# Side-chain swaps in a minibinder for NSF attachment protein beta

The target is NSF attachment protein beta from Pseudocrenilabrinae.

Target sequence: MKWSLSDAHSAKPDGLYSWIICFVYSLWVKNCHKISCLCLFSSANKCLLKVGHYSAQLEQYQKAIEIYEQVAMSTMDNPLLKYNAKEYFFKASLCHFIVDELNAKLAIEKYEEMFPAFSDSRELKLLKKLLEAHEEQNSEAFTEAVKEFDFVSRLDQWLTTMLLRIKKTIQGDAGDLK

Starting binder sequence: GPELKRKVKRLANRMLRIFDLAEEAVAKGEAKEAEEIMREKYLEFLEMEKKGMSLEESVELAMEAVEKLEEIL

The two are predicted to dock like this:
């Protein structure tokens, strides 16, 4: 799959989404802790995941991180859903990584301690390769790791966008590699 | 209580549909009215939160917002 910065910037629907995100975040994250024990919160988690998805697209990474961590922690204790938690920890890790490489390393250590199965995931193996490539400022190694991951599991648009944002922070990758 | 739990579940399901409809509206360039509604409702939420808004009041405000968005989306 071809990497392009234009995918990350083609649409910035920040008006309506920004207000929906603010409202849903205020309702669910700030006020729903009193009802988070409800066995009927499955739809609330789906709603939160939508907010996390769009928050990250709009570069509101702290909001996305809070959401993905909250859903991951509620999911990892559910025997029917616990294997889904690796995806949410992965998404939180990517958001940390876009903000700061050190934040990603610290977050991953925390997530591995909380959810040991995360250590065996393909997602974490990718993150570790990306951290290594990023530390070495090796844009080619970064891209190769992503291509290997994409071959086994097709990247969706959201993940492609986040990975491109991380790659853009590599010194020497000035965006002329379209 | 149990009634509030049912309202929250219905609200969450309706909000999920609102996200889908909003994506369509933005793609069509028809999002301005919905944006104004959400801005107004969020500002109203912040005002009520200053006054000590209860969870039930928060849910009712969200239901009002969802109703308006469903009407125009």
């Amino acid at each position: 799959m071809k990497w392009s910065l234009s995918d990350a910037h083609s649409a910035k629907p920040d008006g309506l989404y920004s207000w929906i995100i603010c409202f849903v975040y205020s309702l669910w994250v700030k006020n729903c802790h009193k009802i988070s024990c409800l066995c009927l919160f499955s739809s609330a988690n789906k709603c939160l995941l939508k907010v996390g998805h769009y928050s990250a697209q709009l570069e509101q990474y702290q909001k996305a991180i809070e959401i993905y961590e909250q859903v991951a922690m509620s999911t990892m204790d559910n025997p029917l859903l616990k294997y889904n938690a690796k995806e949410y920890f992965f998404k939180a890790s990517l958001c940390h990584f876009i903000v700061d490489e050190l934040n990603a390393k610290l977050a991953i250590e925390k997530y591995e301690e909380m959810f040991p199965a995360f250590s065996d995931s393909r997602e974490l193996k990718l993150l570790k390769k990306l951290l290594e490539a990023h530390e070495e400022q090796n844009s080619e190694a970064f891209t190769e790791a992503v291509k290997e991951f994409d071959f086994v599991s097709r990247l969706d648009q959201w993940l492609t966008t986040m990975l491109l944002r991380i790659k853009k922070t590599i010194q020497g990758d000035a965006g002329d590699l379209k | 209580g149990p009634e509030l739990k049912r309202k929250v579940k219905r609200l969450a399901n309706r909000m999920l549909r609102i996200f889908d409809l909003a994506e369509e509206a933005v793609a069509k360039g028809e999002a301005k009215e919905a944006e104004e509604i959400m801005r107004e409702k969020y500002l109203e939420f912040l005002e009520m939160e200053k006054k000590g808004m209860s969870l039930e009041e928060s849910v009712e405000l969200a239901m009002e917002a969802v109703e308006k968005l469903e009407e125009i989306l």

All structures here are modeled, and every effect on binding is a computed estimate that no experiment has checked.

## The binder's first helix and its neighbors

What does E23F/M38F/L61V do to the starting binder?

The mutant is computed to be unfavorable, so the start remains the running best. Originally, binder Glu23 hydrogen-bonds to target Tyr54, Met38 nestles among target Leu16, Trp19, Ile20 and Phe23, and Leu61 grazes that same Phe23. The mutant cannot be placed reliably. Losing a hydrogen-bonding group or fitting a rigid ring where methionine flexes could be responsible.

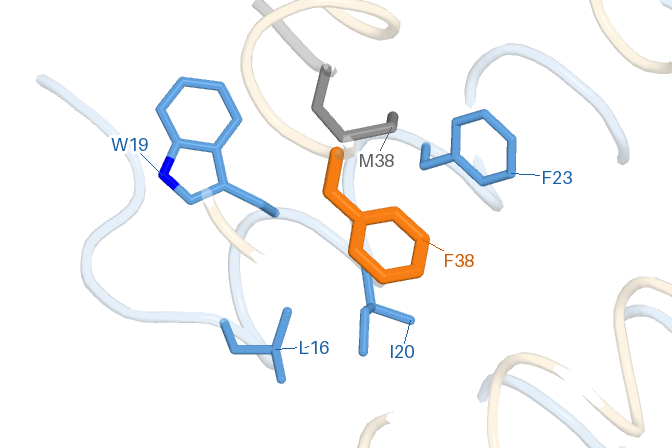
M38F is shown with the old side chain gray, the new one orange, and target Leu16, Trp19, Ile20 and Phe23 blue. Dashes in these pictures mark polar contacts in a single prediction; the description keeps to bonds found in a majority of the models.

How does L4E/K5M, near the binder's N-terminus, fare?

It is computed to be strongly favorable and becomes the running best. Binder position 4 has no lasting target contact either way. Lys5 leans on target Leu38, while Met5 reaches both Leu38 and Phe41, suggesting that an uncharged chain suits this greasy patch, though neither swap is tested alone. Elsewhere, binder Leu11, Leu16 and Ile18 gain contacts, while Val8 and Ala12 leave target Trp28 and binder Asp20 loses its salt bridge to target Lys50.

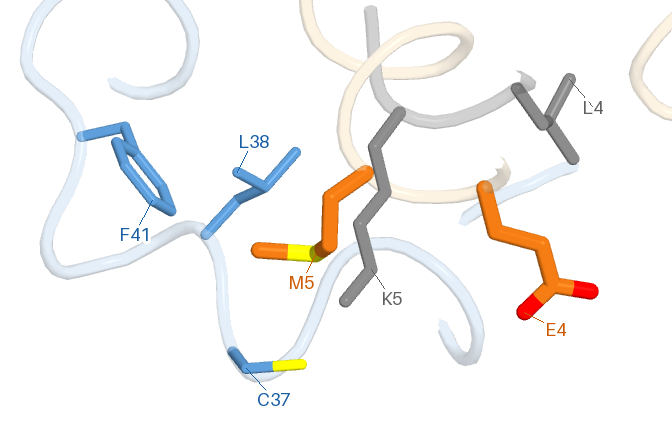
K5M and L4E appear with target Cys37, Leu38 and Phe41.

What follows from V26A/F45L/A65L, one swap in each helix?

The result is computed to be strongly unfavorable, and the swaps are dropped. Binder Val26 rests on target Pro13, whereas alanine only brushes Asp14. Binder position 45 trades target Ser26 and Leu27 for Phe23, which position 65 touches before and after. The smaller side chains at 26 and 45 may cover the target less well.

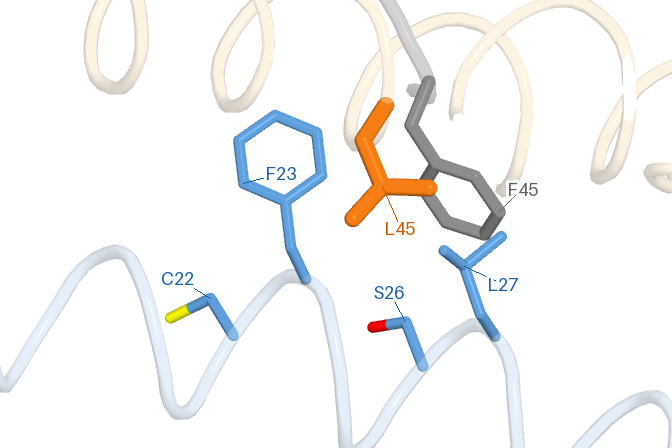
F45L is drawn with target Cys22, Phe23, Ser26 and Leu27.

How does the binder respond to R39V/L61P?

This pair is computed to be strongly unfavorable and is set aside. Binder Arg39 lies against target Trp19, but valine merely skims Ile20. Binder Leu61 touches target Phe23, while proline finds no steady partner. Lost packing against these aromatic rings could explain the outcome, as could proline's tendency to disrupt a helix.

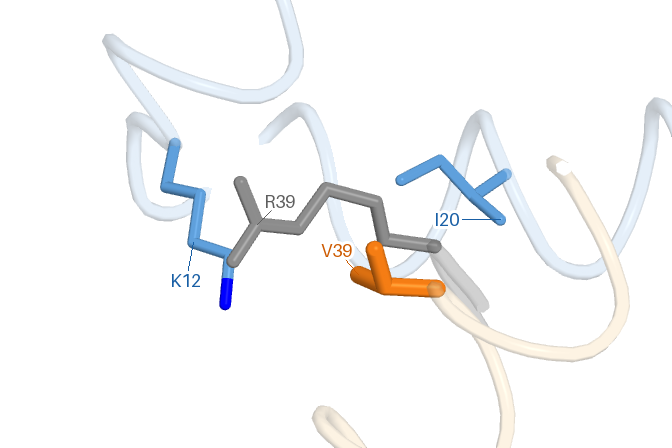
R39V is shown with target Lys12 and Ile20, the old binder overlaid on the new pose.

## Along the target's helices

What is the effect of L11M/N13L/L16N in the first helix?

It is computed to be roughly neutral, leaving the running best unchanged. Binder Met11 keeps leucine's contact with target Asn31, and position 13 stays at the fringe of target Ser43. Binder Asn16 gives up some of leucine's packing but hydrogen-bonds to the target backbone at Ser43 and Cys47, and the salt bridge from binder Asp20 to target Lys50 returns. Polar gains may offset the packing loss.

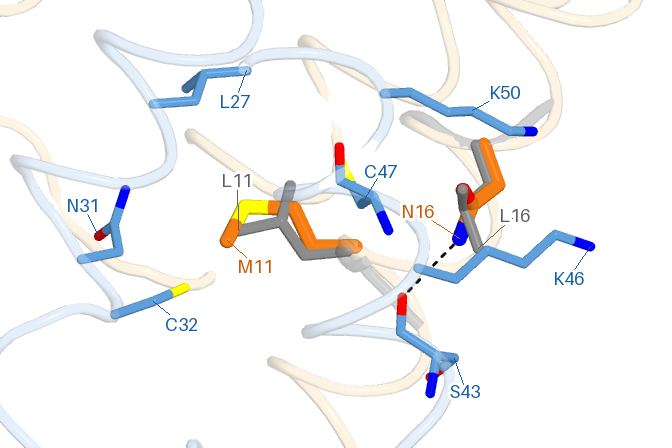
L16N and L11M appear with target Leu27, Asn31, Cys32, Ser43, Lys46, Cys47 and Lys50.

How does L11Y/A31E/E35L compare with the running best?

The combination is computed to be unfavorable and is not kept. Binder Tyr11 adds hydrogen bonds to target Asn31 and the Leu27 backbone, and Leu35 retains glutamate's partners, target Gly15, Leu16 and Trp19. However, binder Glu31 brings a negative charge near target Asp14, and binder Met15 loses target Leu27. Repulsion or shifted packing may outweigh the new bonds.

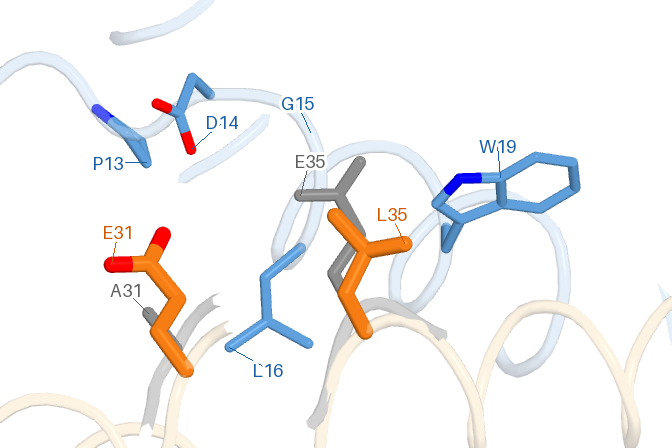
E35L and A31E are drawn with target Pro13, Asp14, Gly15, Leu16 and Trp19.

What happens with F19Y/A65L?

Computed to be strongly unfavorable, this mutant is discarded. Binder Phe19 sits in a largely nonpolar pocket of target Ile20, Val24, Lys50, Val51 and Tyr54, and Ala65 meets target Phe23. No dependable arrangement emerges for the mutant. The pocket may not accommodate a hydroxyl, or leucine may crowd position 65.

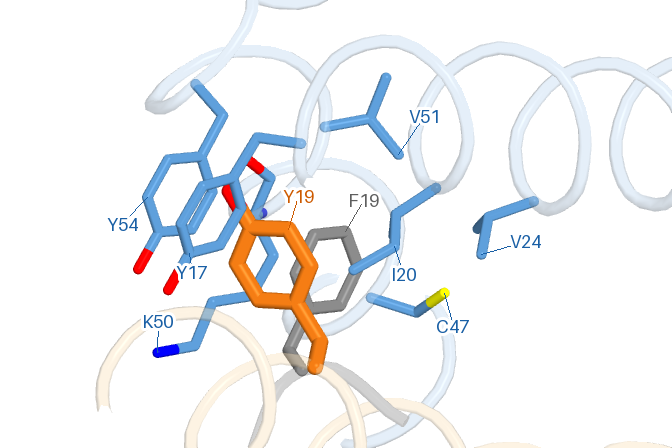
F19Y is overlaid on the earlier design's pose, among target Ile20, Val24, Lys50, Val51 and Tyr54.

Where does M15Y/L55E leave the design?

The swaps are computed to be strongly unfavorable, so the running best stands. Binder Met15 fits among target Val24, Leu27, Trp28 and Cys47, while Leu55 touches target Asn31. The mutant's placement is uncertain. A stiff tyrosine may fit poorly where methionine can bend, but the new charge at 55 could also contribute.

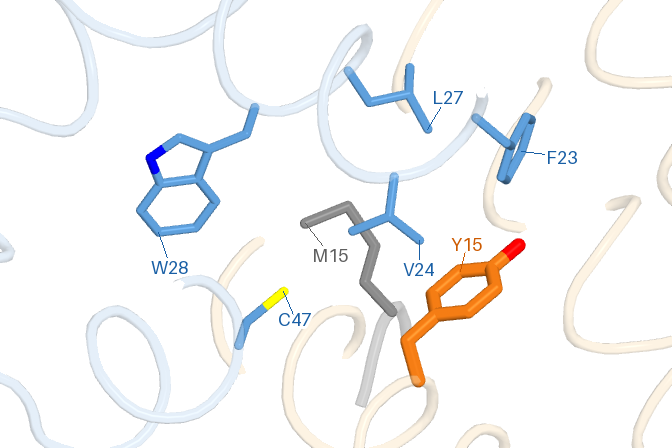
M15Y is overlaid on the earlier design's pose, with target Phe23, Val24, Leu27, Trp28 and Cys47.

What comes of L11M/A34G?

The change is computed to be about neutral and is not carried forward. Methionine at binder position 11 again preserves the contact with target Asn31. Binder Ala34 rests against target Leu16, which glycine hardly reaches, hinting that this methyl group contributes little.

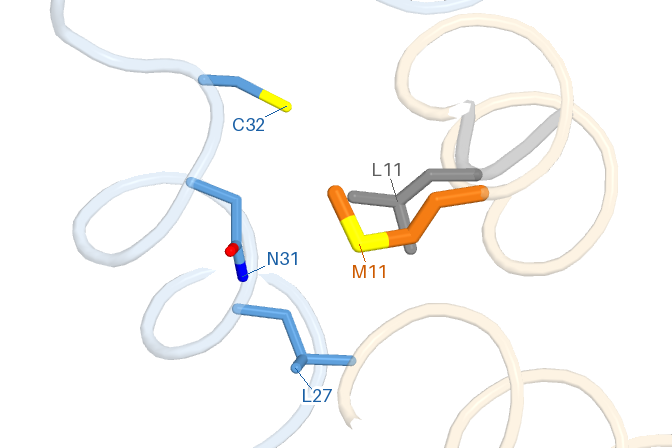
L11M appears with target Leu27, Asn31 and Cys32.

How does F19M/M53Q turn out?

It is computed to be strongly unfavorable, and neither swap stays. In the running best, binder Phe19 fills its pocket between target helices, and loop residue Met53 lies against target Lys30. The mutant's contacts cannot be read with confidence. Methionine may be a poor substitute for a broad, flat ring, although the more polar Gln53 may share the blame.

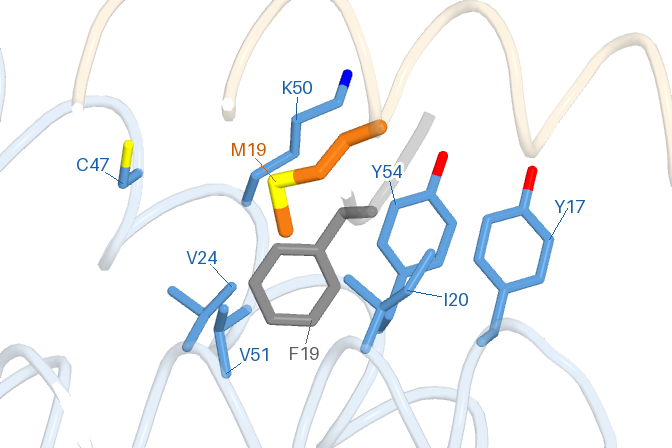
F19M is drawn with target Tyr17, Ile20, Val24, Cys47, Lys50, Val51 and Tyr54.

## The flanks of the interface

What does A31E/F45Y/L55M bring?

The mutant is computed to be essentially neutral, so the running best holds. Binder Tyr45 keeps phenylalanine's contacts with target Ser26 and Leu27, Met55 stays on target Asn31, and Glu31 only grazes target Leu16. Binder Glu49 gains a salt bridge and Met53 a backbone hydrogen bond, both with target Lys30. The contacts do not explain why these additions yield no predicted benefit.

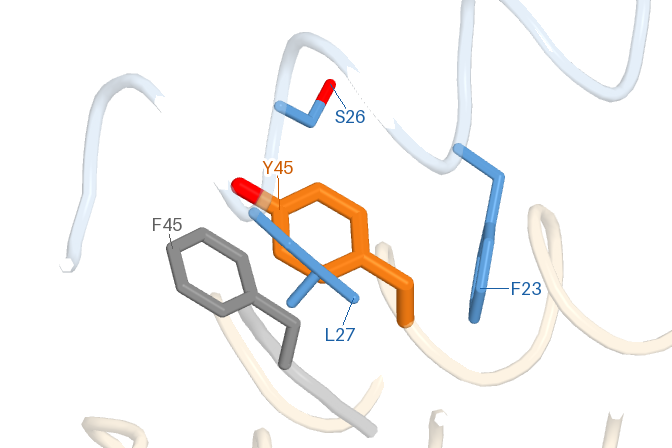
F45Y is shown with target Phe23, Ser26 and Leu27.

What if two binder alanines are replaced, as in A22G/A34M?

That is computed to be strongly unfavorable, and both alanines stay. Binder Ala22 sits against target Leu16 and Tyr17, and Ala34 against the same Leu16. With no trustworthy model of the mutant complex, the cause is uncertain: glycine may loosen the first helix, or methionine may be too long for position 34.

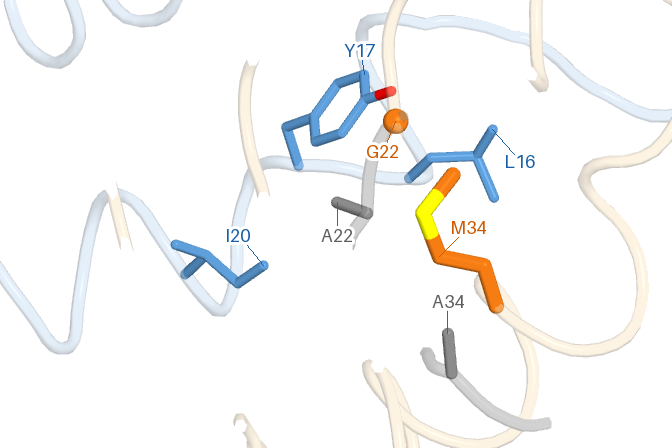
A22G and A34M appear with target Leu16, Tyr17 and Ile20.

How does A12I/E49N/K50E affect predicted binding?

The trio is computed to be favorable and joins L4E/K5M in the running best. Binder Ala12 touches only target Ala44, whereas isoleucine also reaches Trp28, Cys32 and Ser43. Binder Glu49 scarcely meets target Lys30, but asparagine lies against it and forms a hydrogen bond. Binder position 50 has no steady contact either way. A better-filled hollow and the new bond are plausible causes, though no swap is isolated.

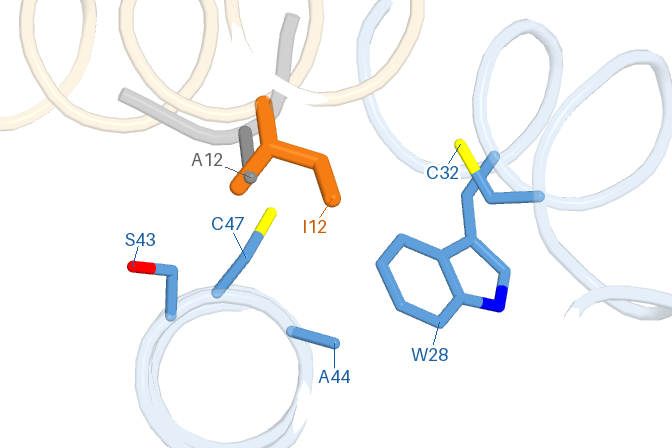
A12I is drawn with target Trp28, Cys32, Ser43, Ala44 and Cys47.

What is the outcome of A22K/S58E?

The pair is computed to be strongly unfavorable and is left behind. In the running best, binder Ala22 abuts target Tyr17, and Ser58 hydrogen-bonds to target Asn31. The mutant has no reliable placement. Long, charged side chains may not fit where these small ones approach the target closely.

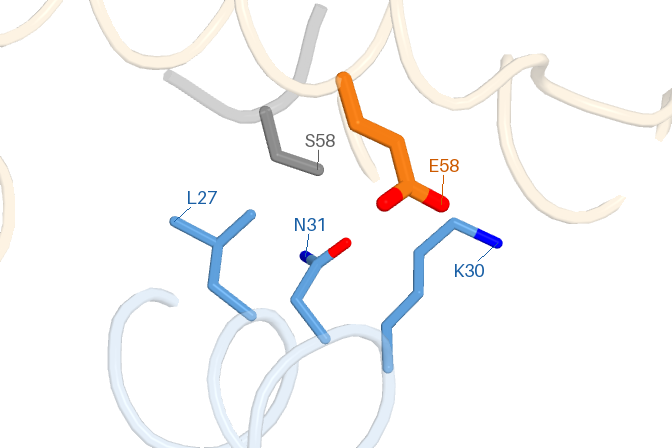
S58E is overlaid on the earlier design's pose, with target Leu27, Lys30 and Asn31.

## Around the target's aromatic residues

How does D20F/F45L fare?

This mutant is computed to be strongly unfavorable and is not adopted. Binder Asp20 has no lasting partner, but Phe45 spans target Phe23, Ser26, Leu27 and Lys30. The new contacts are uncertain. Both mutants carrying Leu45 do badly while the one with Tyr45 holds level, which suggests a preference for a ring, though other swaps accompany each.

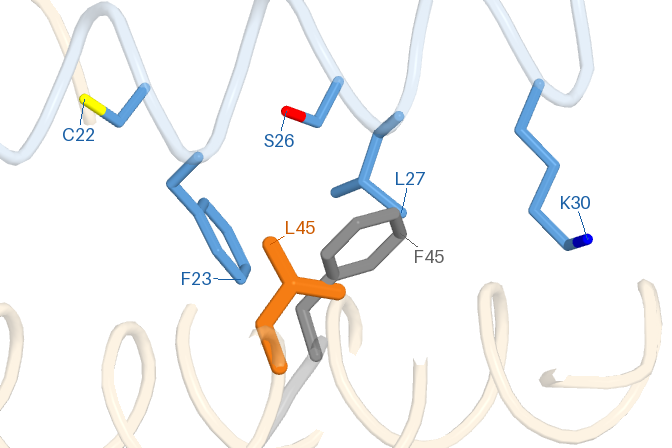
F45L is overlaid on the earlier design's pose, with target Cys22, Phe23, Ser26, Leu27 and Lys30.

What results from exchanging charged residues for nonpolar ones in E23I/R39M?

The exchange is computed to be strongly unfavorable, so the charges remain. Binder Glu23 makes a salt bridge with target Lys50 and a hydrogen bond to Tyr54; isoleucine touches target Tyr17 and Tyr54 but can form neither bond. Binder Met39 loses arginine's contact with target Trp19, and Met53 no longer packs against target Lys30. The new nonpolar contacts apparently cannot cover these losses.

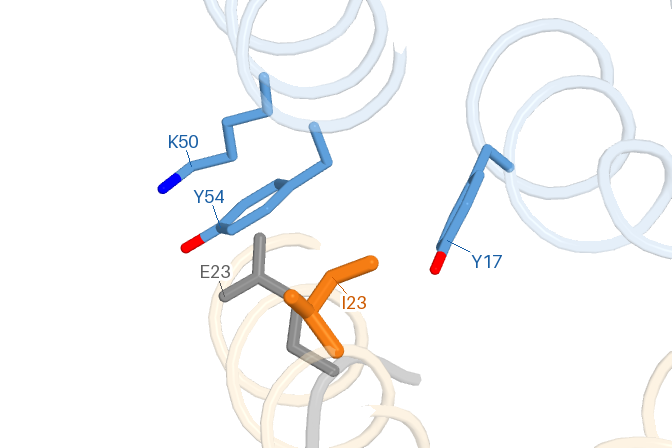
E23I appears with target Tyr17, Lys50 and Tyr54.

What does F19W/Y42R/L61Q do?

It is computed to be strongly unfavorable, and the running best is retained. Binder Phe19 occupies its pocket, Tyr42 lies across target Trp19, Cys22 and Phe23, and Leu61 also meets that Phe23. The mutant cannot be positioned with confidence. Tryptophan may overfill the pocket, while arginine and glutamine may be too polar for the aromatic patch.

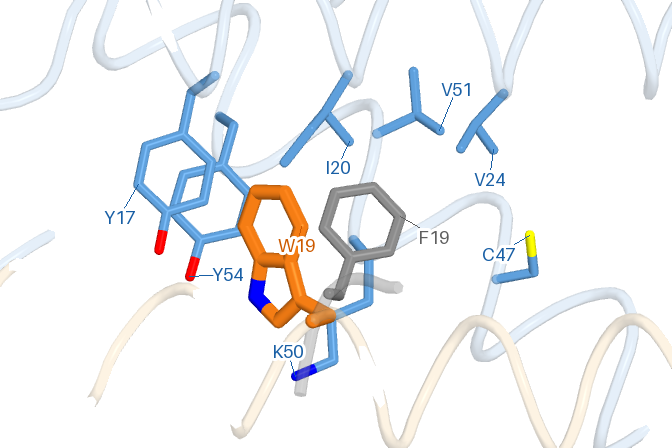
F19W is overlaid on the earlier design's pose, among target Ile20, Val24, Lys50, Val51 and Tyr54.

## The whole interface

The best design overall carries L4E/K5M/A12I/E49N/K50E. It is computed to be strongly favorable relative to the start, and its interface is modeled with confidence.

Final binder sequence: GPEEMRKVKRLINRMLRIFDLAEEAVAKGEAKEAEEIMREKYLEFLEMNEKGMSLEESVELAMEAVEKLEEIL

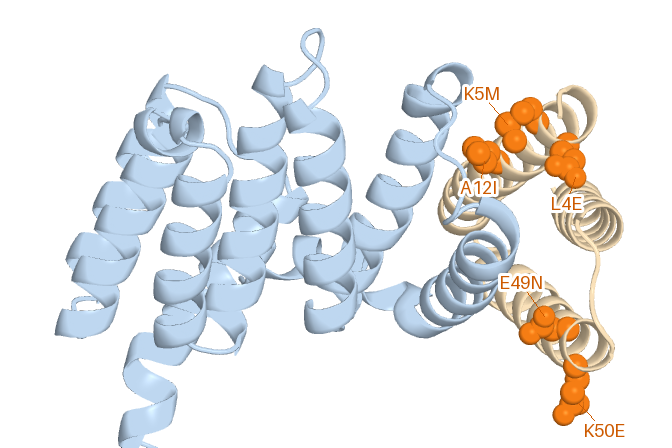
The final complex is shown with the target pale blue, the binder pale orange and the side chains that differ from the start as orange spheres.

The predictions favor a binder with a nonpolar core of well-matched shapes. Binder Phe19 fills the pocket lined by target Ile20, Val24, Lys50, Val51 and Tyr54, with flexible Met15 nearby. Binder Met38 and Tyr42 cover target Trp19 and Phe23, and an aromatic ring at 45 extends the cover to target Ser26 and Leu27. The improved mutants bring in methionine at 5, finally resting on target Cys37, and isoleucine at 12, against target Trp28. Since swaps always come in groups, each positional preference is an inference.

Around that core, the models favor specific polar partners: binder Glu23 for target Lys50 and Tyr54, binder Asn49 for target Lys30, and binder Ser58 for target Asn31, with binder Arg39 lying on target Trp19. Binder Met11, Asn16, Gly34, Tyr45 and Met55 appear tolerated.

The predictions argue against replacing binder Phe19, even with another aromatic residue, shrinking position 45 to leucine, or making positions 23 and 39 nonpolar. They also disfavor mutants that add bulk at the binder's close-fitting positions 22, 34, 58 and 65, put rings in place of Met15 or Met38, or introduce helix-weakening glycine at 22 or proline at 61.